Editing a nanobody against a Marinimicrobia cohesin domain

The starting design is a 125-residue nanobody set against a cohesin domain-containing protein from a Marinimicrobia bacterium. Structures and outcomes alike are computed from models of the complex, not measured.

Target sequence: MGCGFQEKDINDEFDNPLGNIDSDCGLPAMIFKPSTHYLVPNEEFSAPLFLSDSLESDQLYGGFRATVFFDPNVLDLRDVRSSQFNENVNSMFFVDSSESGRIEIVGVFIDQVNLGAQGSNNVELAEFDFKVIGEGNDTLRLSRTFVEDCQTVSEGCELVDPDDNIIEIKSYTDAIIRAN

Starting nanobody: DVQLVESGGGLVNPGGSLRLSCAASGRPIITFVMGWFRQAPGKEREFVVAILANGRTKDAVSLEGRFTISRDNAKNTVYLQINSLRPEDTAVYYCASREAVRARGTNPEESYEYWGQGTLVTVSS

A model of the two together, with the target as the first chain:
């Protein structure tokens, strides 16, 4: 059973200072979806991370970096997987989880990605598998420095096109973890 | 840690060719962009050529295609083939690596984290 709660505490909405400010600043976006997980101790779950863009965009993507922070007293990282990367030949998916509470991933798309040509406004970048080992609230936070008026500075999350030109990430959606 | 070691430098005649090698240790080179830079006496270090993680290459336009990068992932080694050598190609050549996805706001040289000691190429005049 993944959820034992029937209603949200009103204080939880006020305790999410970054939830809505840079999640609607345009595309492309890096998004945890679903963005809220209601969990109990010892439960295992996956948090999928997506690249989102417009179906009408002609933008080609060649690779990404994502740095994710979490509370290691609440969550234990069990695995990081990606359906976009083939493990059999020349895998271009790198994971560094050697620092507690910090996960860095880098993916290089062997075949460039165009969301419009795939008929989808998002593509899965990775899935983070966790086990709940403590009670409390946590956030899977994508690394960046928020500046007012949708002027977020990317620090540890990047997108590039197939020729290594930087693509600005406009919006971010962290995952909210409620482990009770 | 990543370590890069260049070899293959030396004295060559104008019009000749030379192949430089850069052996990497610590991590697979496929996880990086690998590049070659050079620094002539009294001049700033300049970009020569790079191979991206996806296998695409980028070269400095001013070098007219005389410099070709390649890699051998099994040997964890990157090569620089220099053809039609000219006296102005005399320089110390450096192998460098950066993460496969470049950090925002950095110029290409500043994003390279690991550097070799360099190998001297001298083209006689």
């Amino acid at each position: 059973m993944g959820c034992g709660f029937q209603e949200k505490d009103i204080n939880d909405e006020f305790d999410n200072p970054l939830g809505n400010i840079d999640s609607d600043c345009g595309l492309p976006a890096m998004i945890f979806k679903p963005s809220t997980h209601y969990l109990v101790p010892n439960e295992e779950f996956s948090a999928p991370l997506f690249l989102s863009d417009s179906l009408e965009s002609d933008q080609l993507y060649g690779g990404f970096r994502a740095t994710v922070f979490f509370d290691p007293n609440v969550l234990d990282l069990r695995d990081v997987r990606s359906s976009q990367f083939n493990e059999n030949v020349n895998s271009m998916f790198f994971v560094d989880s050697s620092e507690s509470g910090r996960i860095e991933i880098v993916g290089v798309f062997i075949d460039q990605v165009n969301l419009g040509a795939q008929g989808s406004n998002n593509v899965e970048l990775a899935e983070f598998d966790f086990k709940v080992i403590g009670e409390g609230n946590d956030t899977l936070r994508l690394s960046r420095t928020f500046v007012e008026d949708c002027q977020t500075v990317s620090e540890g999350c990047e997108l590039v096109d197939p020729d290594d030109n930087i693509i600005e990430i406009k919006s971010y959606t962290d995952a909210i973890i409620r482990a009770n | 840690d990543v370590q890069l070691v260049e070899s293959g430098g030396g004295l060559v005649n104008p019009g000749g060719s030379l192949r430089l090698s850069c052996a990497a240790s610590g991590r697979p080179i496929i996880t990086f962009v690998m590049g070659w830079f050079r620094q002539a006496p009294g001049k700033e270090r300049e970009f020569v050529v790079a191979i991206l993680a996806n296998g695409r290459t980028k070269d400095a336009v001013s070098l007219e295609g005389r410099f070709t990068i390649s890699r051998d992932n099994a040997k964890n080694t990157v090569y620089l083939q220099i053809n039609s050598l000219r006296p102005e190609d005399t320089a110390v050549y450096y192998c460098a690596s950066r993460e496969a996805v470049r950090a925002r706001g950095t110029n290409p040289e500043e994003s390279y984290e690991y550097w070799g000691q360099g190998t001297l190429v001298t083209v006689s005049s």

Numbering runs sequentially along each chain rather than following an antibody scheme. In CDR3, V101 lies on the target's strands, among G63, F64, R65, V106, E158 and V160. The nanobody's R56, R98 and R102 form salt bridges with an acidic target loop carrying D163 and D164, while I30 in CDR1 rests against target M92. Each step edits the current lead, the best design so far, and is compared with it.

1. What does E to Y at position 99 do? It is predicted to destabilize the complex. This CDR3 glutamate only grazes target R65, and the tyrosine variant cannot be placed reliably. A bulky, neutral ring may suit that basic neighbor poorly.

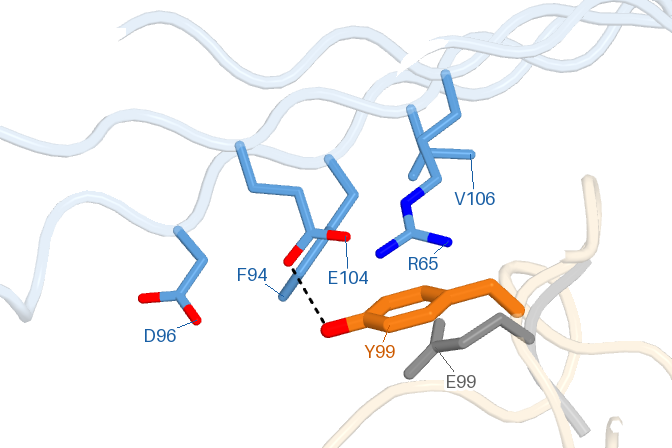
E to Y at position 99 near target R65, F94 and E104, with the old side chain gray, the new one orange and target residues blue, as in all close-ups. Only one of the repeated predictions is pictured each time, with dashes for its possible hydrogen bonds; the text goes by what most predictions agree on, which may be fewer bonds.

2. Does P to L at position 108 matter? Predicted affinity is essentially unchanged, and the current lead stays. Neither residue at this CDR3 position keeps steady contact with the target.

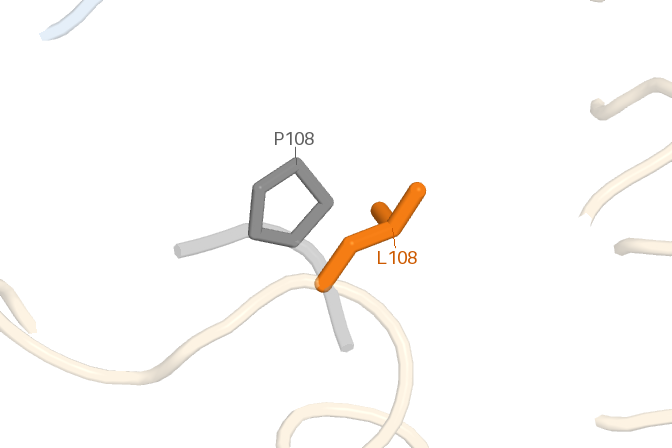
P to L at position 108, with no target residue close enough to draw.

3. What follows from R to G at position 104? Predicted affinity increases. The CDR3 arginine lies against target E168, whereas the glycine's backbone hydrogen-bonds to target E158. Shedding the side chain may let the loop settle closer. This variant becomes the current lead.

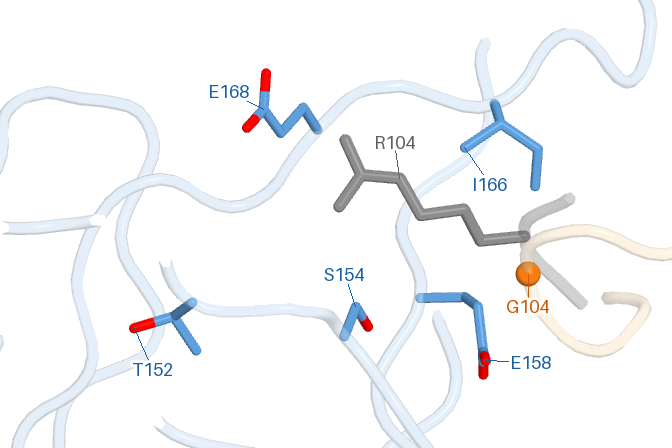
R to G at position 104, near target E158, I166 and E168.

4. How do L to K at position 52, R to V at 56 and R to H at 98 fare together? The variant is expected to be a much weaker binder, and its pose is uncertain. In the current lead, L52 touches target D163 and D164, while R56 and R98 form salt bridges with them, respectively. Removing both arginines may be costly, but no edit is isolated.

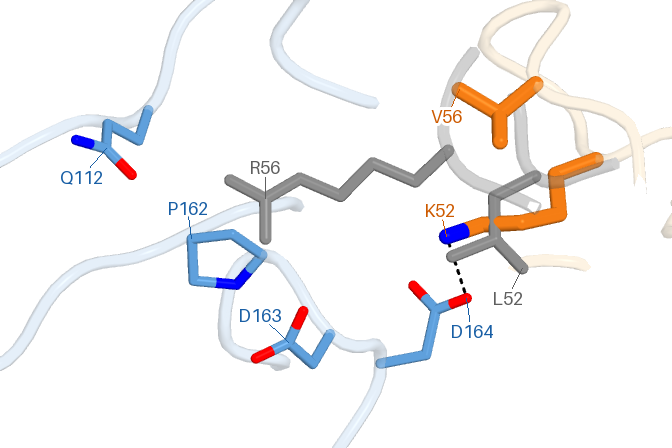
L to K at position 52 and R to V at 56, near target Q112, P162, D163 and D164.

5. What about N to I at position 54? Predicted affinity decreases sharply, and no dependable pose emerges. This CDR2 asparagine touches target I110 and hydrogen-bonds to the backbone of target P162. Isoleucine cannot make that bond, which may matter in the current lead's pose.

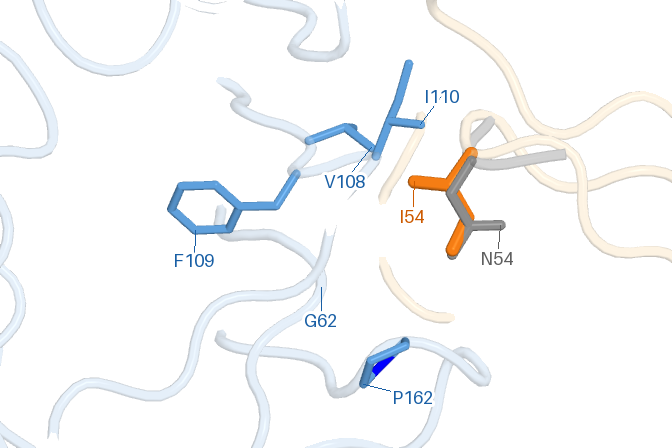
N to I at position 54, overlaid on the earlier design's pose, near target V108, I110 and P162.

6. What comes of R to W at position 27, N to L at 54 and R to N at 56? They are predicted to destabilize the complex greatly, leaving its geometry unresolved. R27 in CDR1 has no steady partner here, but the CDR2 edits remove side chains that bond to target P162, Q112 and D163, a plausible cause.

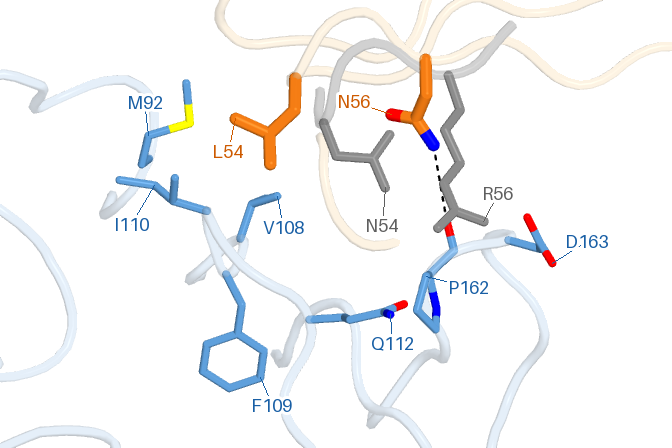
N to L at position 54 and R to N at 56, near target I110, Q112, P162 and D163.

7. How does CDR3 take A to L at position 100, V to F at 101 and G to S at 105? A far weaker binder is expected, with no trustworthy placement. A100 brushes target V108 and D164, V101 sits on the strands, and G105 has no lasting contact. Enlarging all of them together may crowd the loop.

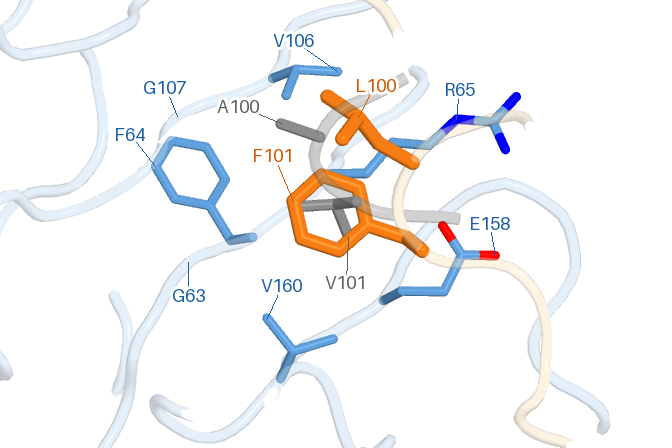
V to F at position 101 and A to L at 100, near target G63, R65, V106 and V160.

8. What does E to D at position 99 bring? Predicted affinity decreases. The shorter acid turns a faint contact with target R65 into a salt bridge, but the nanobody's R102 loses its bridge to target D164. The trade appears unfavorable.

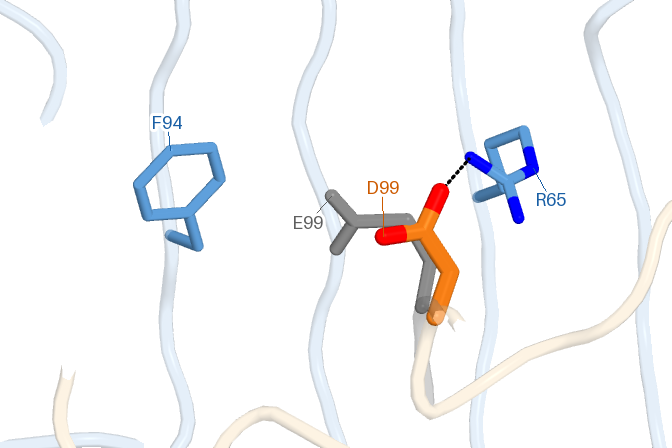
E to D at position 99, near target R65 and F94.

9. And V to F at position 101 alone? This is predicted to destabilize the complex. The ring keeps target G63, V106 and V160 and reaches V108, but leaves F64 and R65, and the backbone hydrogen bond moves from target R65 to D164. The pose shifts: CDR1 gains contacts with target F94, E104 and V106, while the nanobody's R102 lets go of target D164 and I166. The losses seem to outweigh the gains.

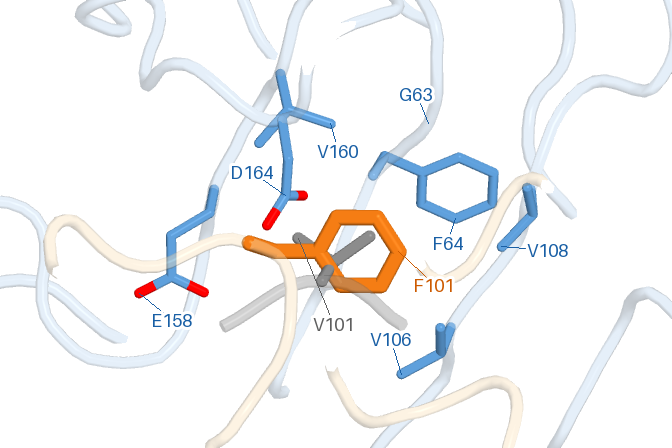
V to F at position 101, near target G63, V106, V108, V160 and D164.

10. What happens with N to I at position 54, E to D at 99 and V to F at 101 together? They are predicted to stabilize the complex, although each alone lowers predicted affinity. In a shifted pose, F101 covers the valine's whole patch plus target E158, and D99 bridges to target R65. I54 trades its hydrogen bond for contact with target G62, V108 and P162. The nanobody's R102 again lets go, while its R27 and P28 reach target E104 and F94, respectively. The edits seem to depend on one another, and all enter the current lead.

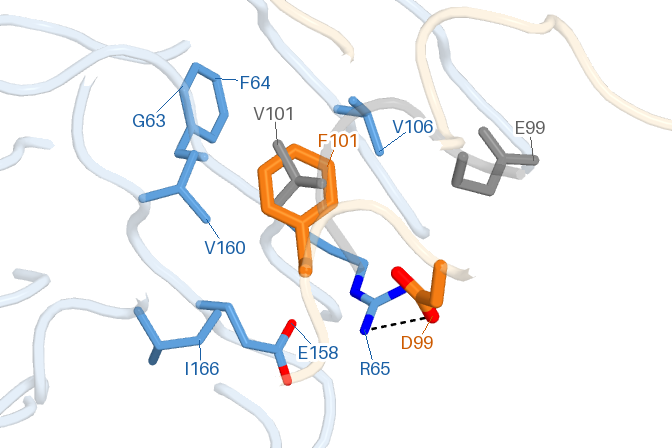
V to F at position 101 and E to D at 99, near target F64, R65, V106 and E158.

11. What is the effect of V to S at position 33? The variant is expected to be a weaker binder. This CDR1 valine scarcely reaches target D164, whereas serine hydrogen-bonds to it, and CDR2 gains contact with target D163. These contacts do not explain the decline.

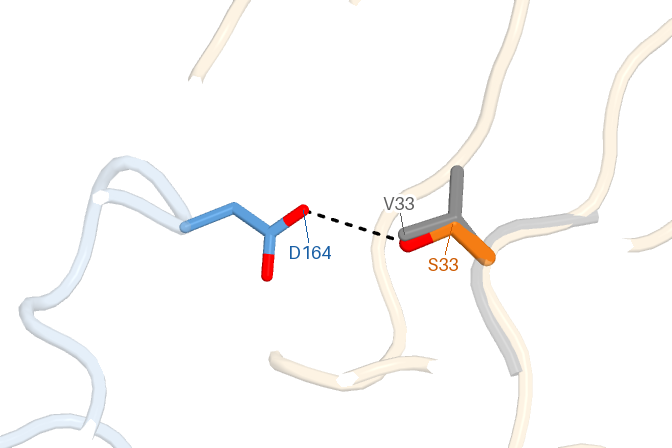
V to S at position 33, beside target D164.

12. Where do V to I at position 33, R to L at 56 and D to N at 99 lead? Predicted affinity decreases steeply, and the pose is unreliable. V33 is only on the fringe of target D164, but the other edits remove the charges that pair with target D163 and R65, probably the greater cost.

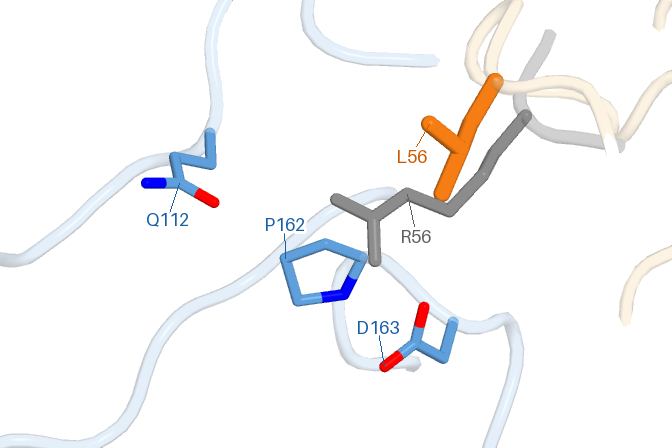
R to L at position 56, near target Q112, P162 and D163.

13. What about I to V at position 54, R to K at 56 and F to Y at 101? These are predicted to destabilize the complex. K56 keeps the bridge to target D163, Y101 keeps the strand contacts and adds a backbone hydrogen bond to target R65, and V54 exchanges target V108 for D164. With so much preserved, the contacts offer no clear cause.

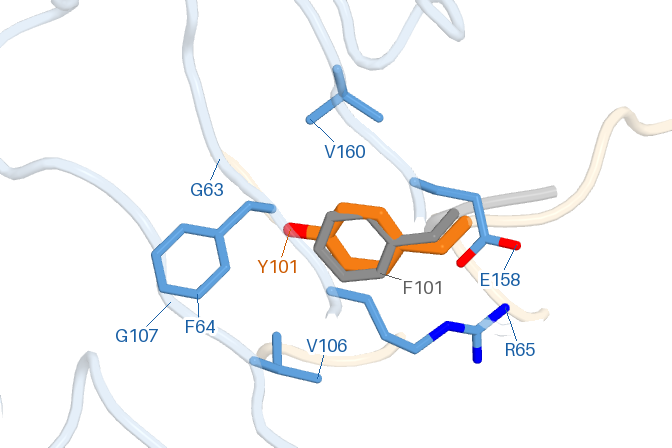
F to Y at position 101, near target F64, R65, V106 and E158.

14. How do V to I at position 33, D to N at 99 and F to L at 101 turn out? A much weaker binder is expected, and the model finds no convincing pose. Besides enlarging a residue near target D164, the edits remove the charge facing target R65 and the ring covering the strands. Their separate costs are unknown.

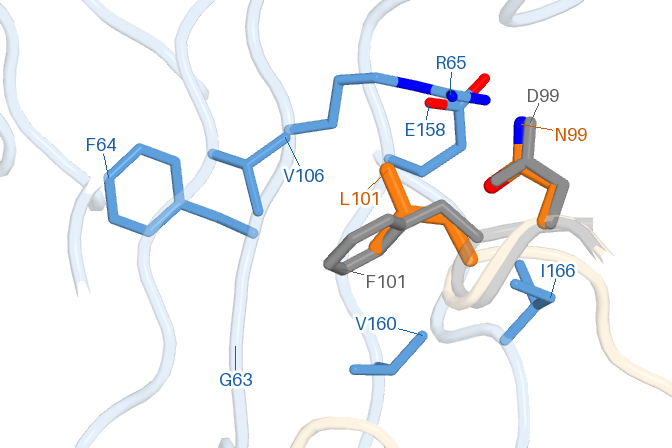
F to L at position 101 and D to N at 99, overlaid on the earlier design's pose, near target F64, R65 and V106.

15. What does D to M at position 99 do? Predicted affinity decreases. Uncharged methionine gives up the salt bridge to target R65 and only skims target E104. This single edit suggests that the acid contributes in the shifted pose.

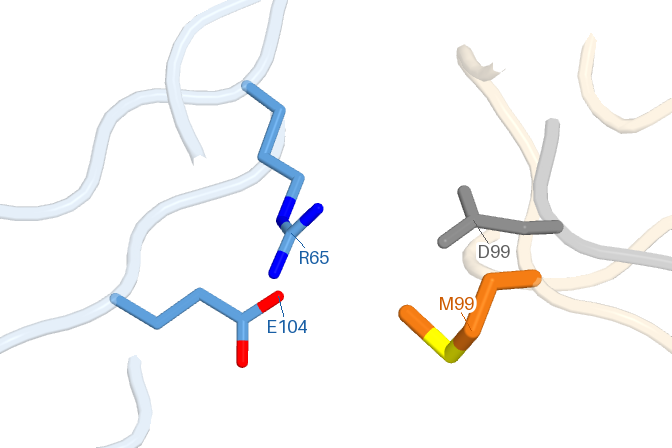
D to M at position 99, near target R65 and E104.

16. What results from P to H at position 28, R to L at 56 and R to I at 102? The variant is expected to be a weaker binder. H28 keeps proline's contact with target F94, and position 102 swaps a faint touch on target I166 for one on R65. L56 still meets target D163 but cannot pair with its charge, a likely loss that added contacts from the nanobody's I30 and I54 do not appear to offset.

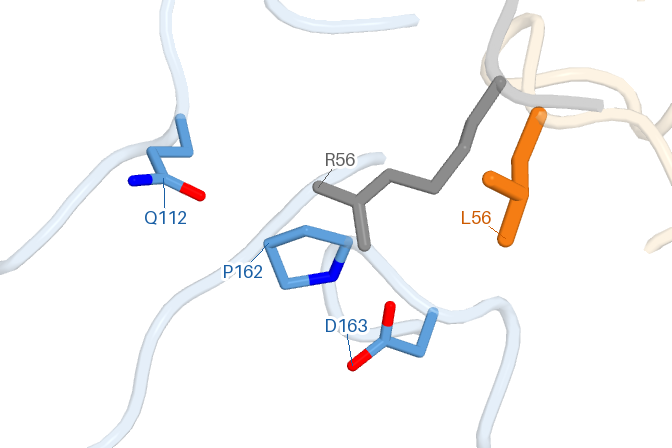
R to L at position 56, beside target Q112, P162 and D163.

17. And R to G at position 56, R to D at 98 and F to I at 101? They are predicted to destabilize the complex severely, with no credible pose. The edits remove the arginines bridging to target D163 and D164, along with the ring on the strands. D98 might also repel the acidic loop.

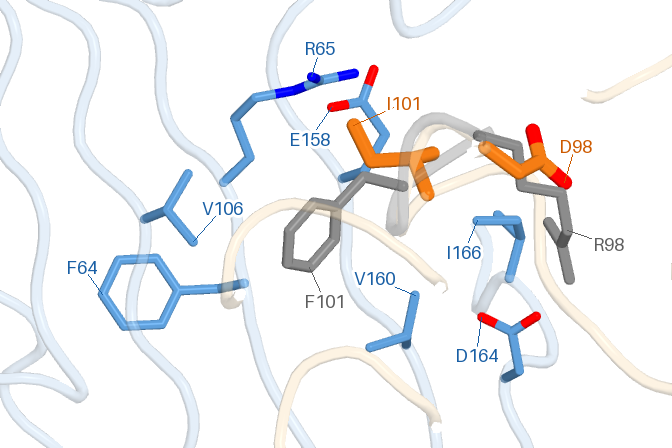
F to I at position 101 and R to D at 98, overlaid on the earlier design's pose, near target R65, V106 and D164.

18. What do V to S at position 33, A to G at 103 and N to D at 107 give? Predicted affinity increases, and all are kept in the current lead. In CDR3, A103 hardly meets target I166, whereas G103 hydrogen-bonds through its backbone to target D164. The nanobody's R27 also gains a bridge to target D96. S33 and D107 have no steady contacts, so a closer approach at the glycine is a plausible reason, though no variant isolates it.

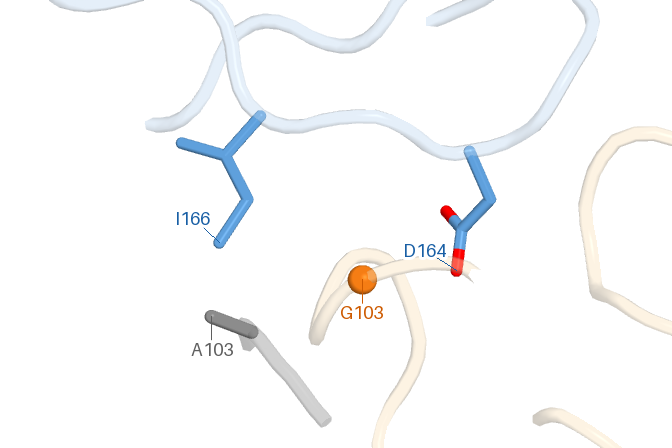
A to G at position 103, near target D164 and I166.

The design from step 18 is the best overall, with a confidently modelled interface and a large increase in predicted affinity over the start. It carries S33, I54, D99, F101, G103, G104 and D107.

Final nanobody: DVQLVESGGGLVNPGGSLRLSCAASGRPIITFSMGWFRQAPGKEREFVVAILAIGRTKDAVSLEGRFTISRDNAKNTVYLQINSLRPEDTAVYYCASRDAFRGGGTDPEESYEYWGQGTLVTVSS

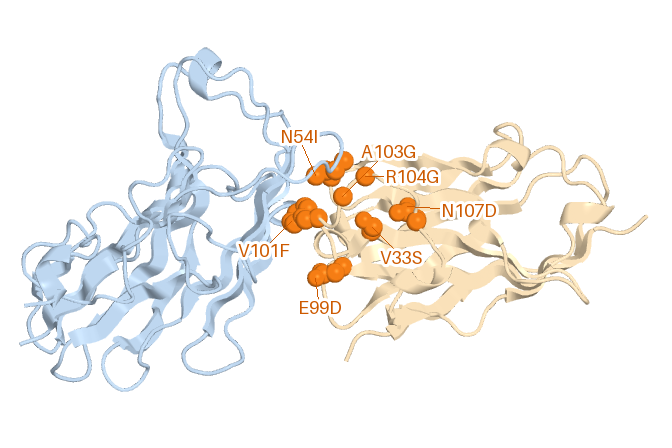
The whole final complex, with the target pale blue, the nanobody pale orange and side chains that differ from the start as orange spheres.

On this target, the predictions favor a hydrophobic side chain at nanobody position 101, over the strands around target F64, V106 and V160, and an acid at 99 facing target R65. Phenylalanine and aspartate there are favored as a set with isoleucine at 54, near target G62 and P162, rather than singly. In that pose, CDR1 covers target M92, F93 and F94, and its R27 pairs with target D96 and E104.

At the target's acidic loop, the predictions favor keeping arginine at nanobody position 56, opposite D163, although it is never edited alone. Glycine at 104, and less certainly at 103, suits a close backbone approach to target D164. The models argue against neutral residues at 99, against stripping several charge pairs at once, and against assuming that an extra hydrogen bond or salt bridge raises predicted affinity.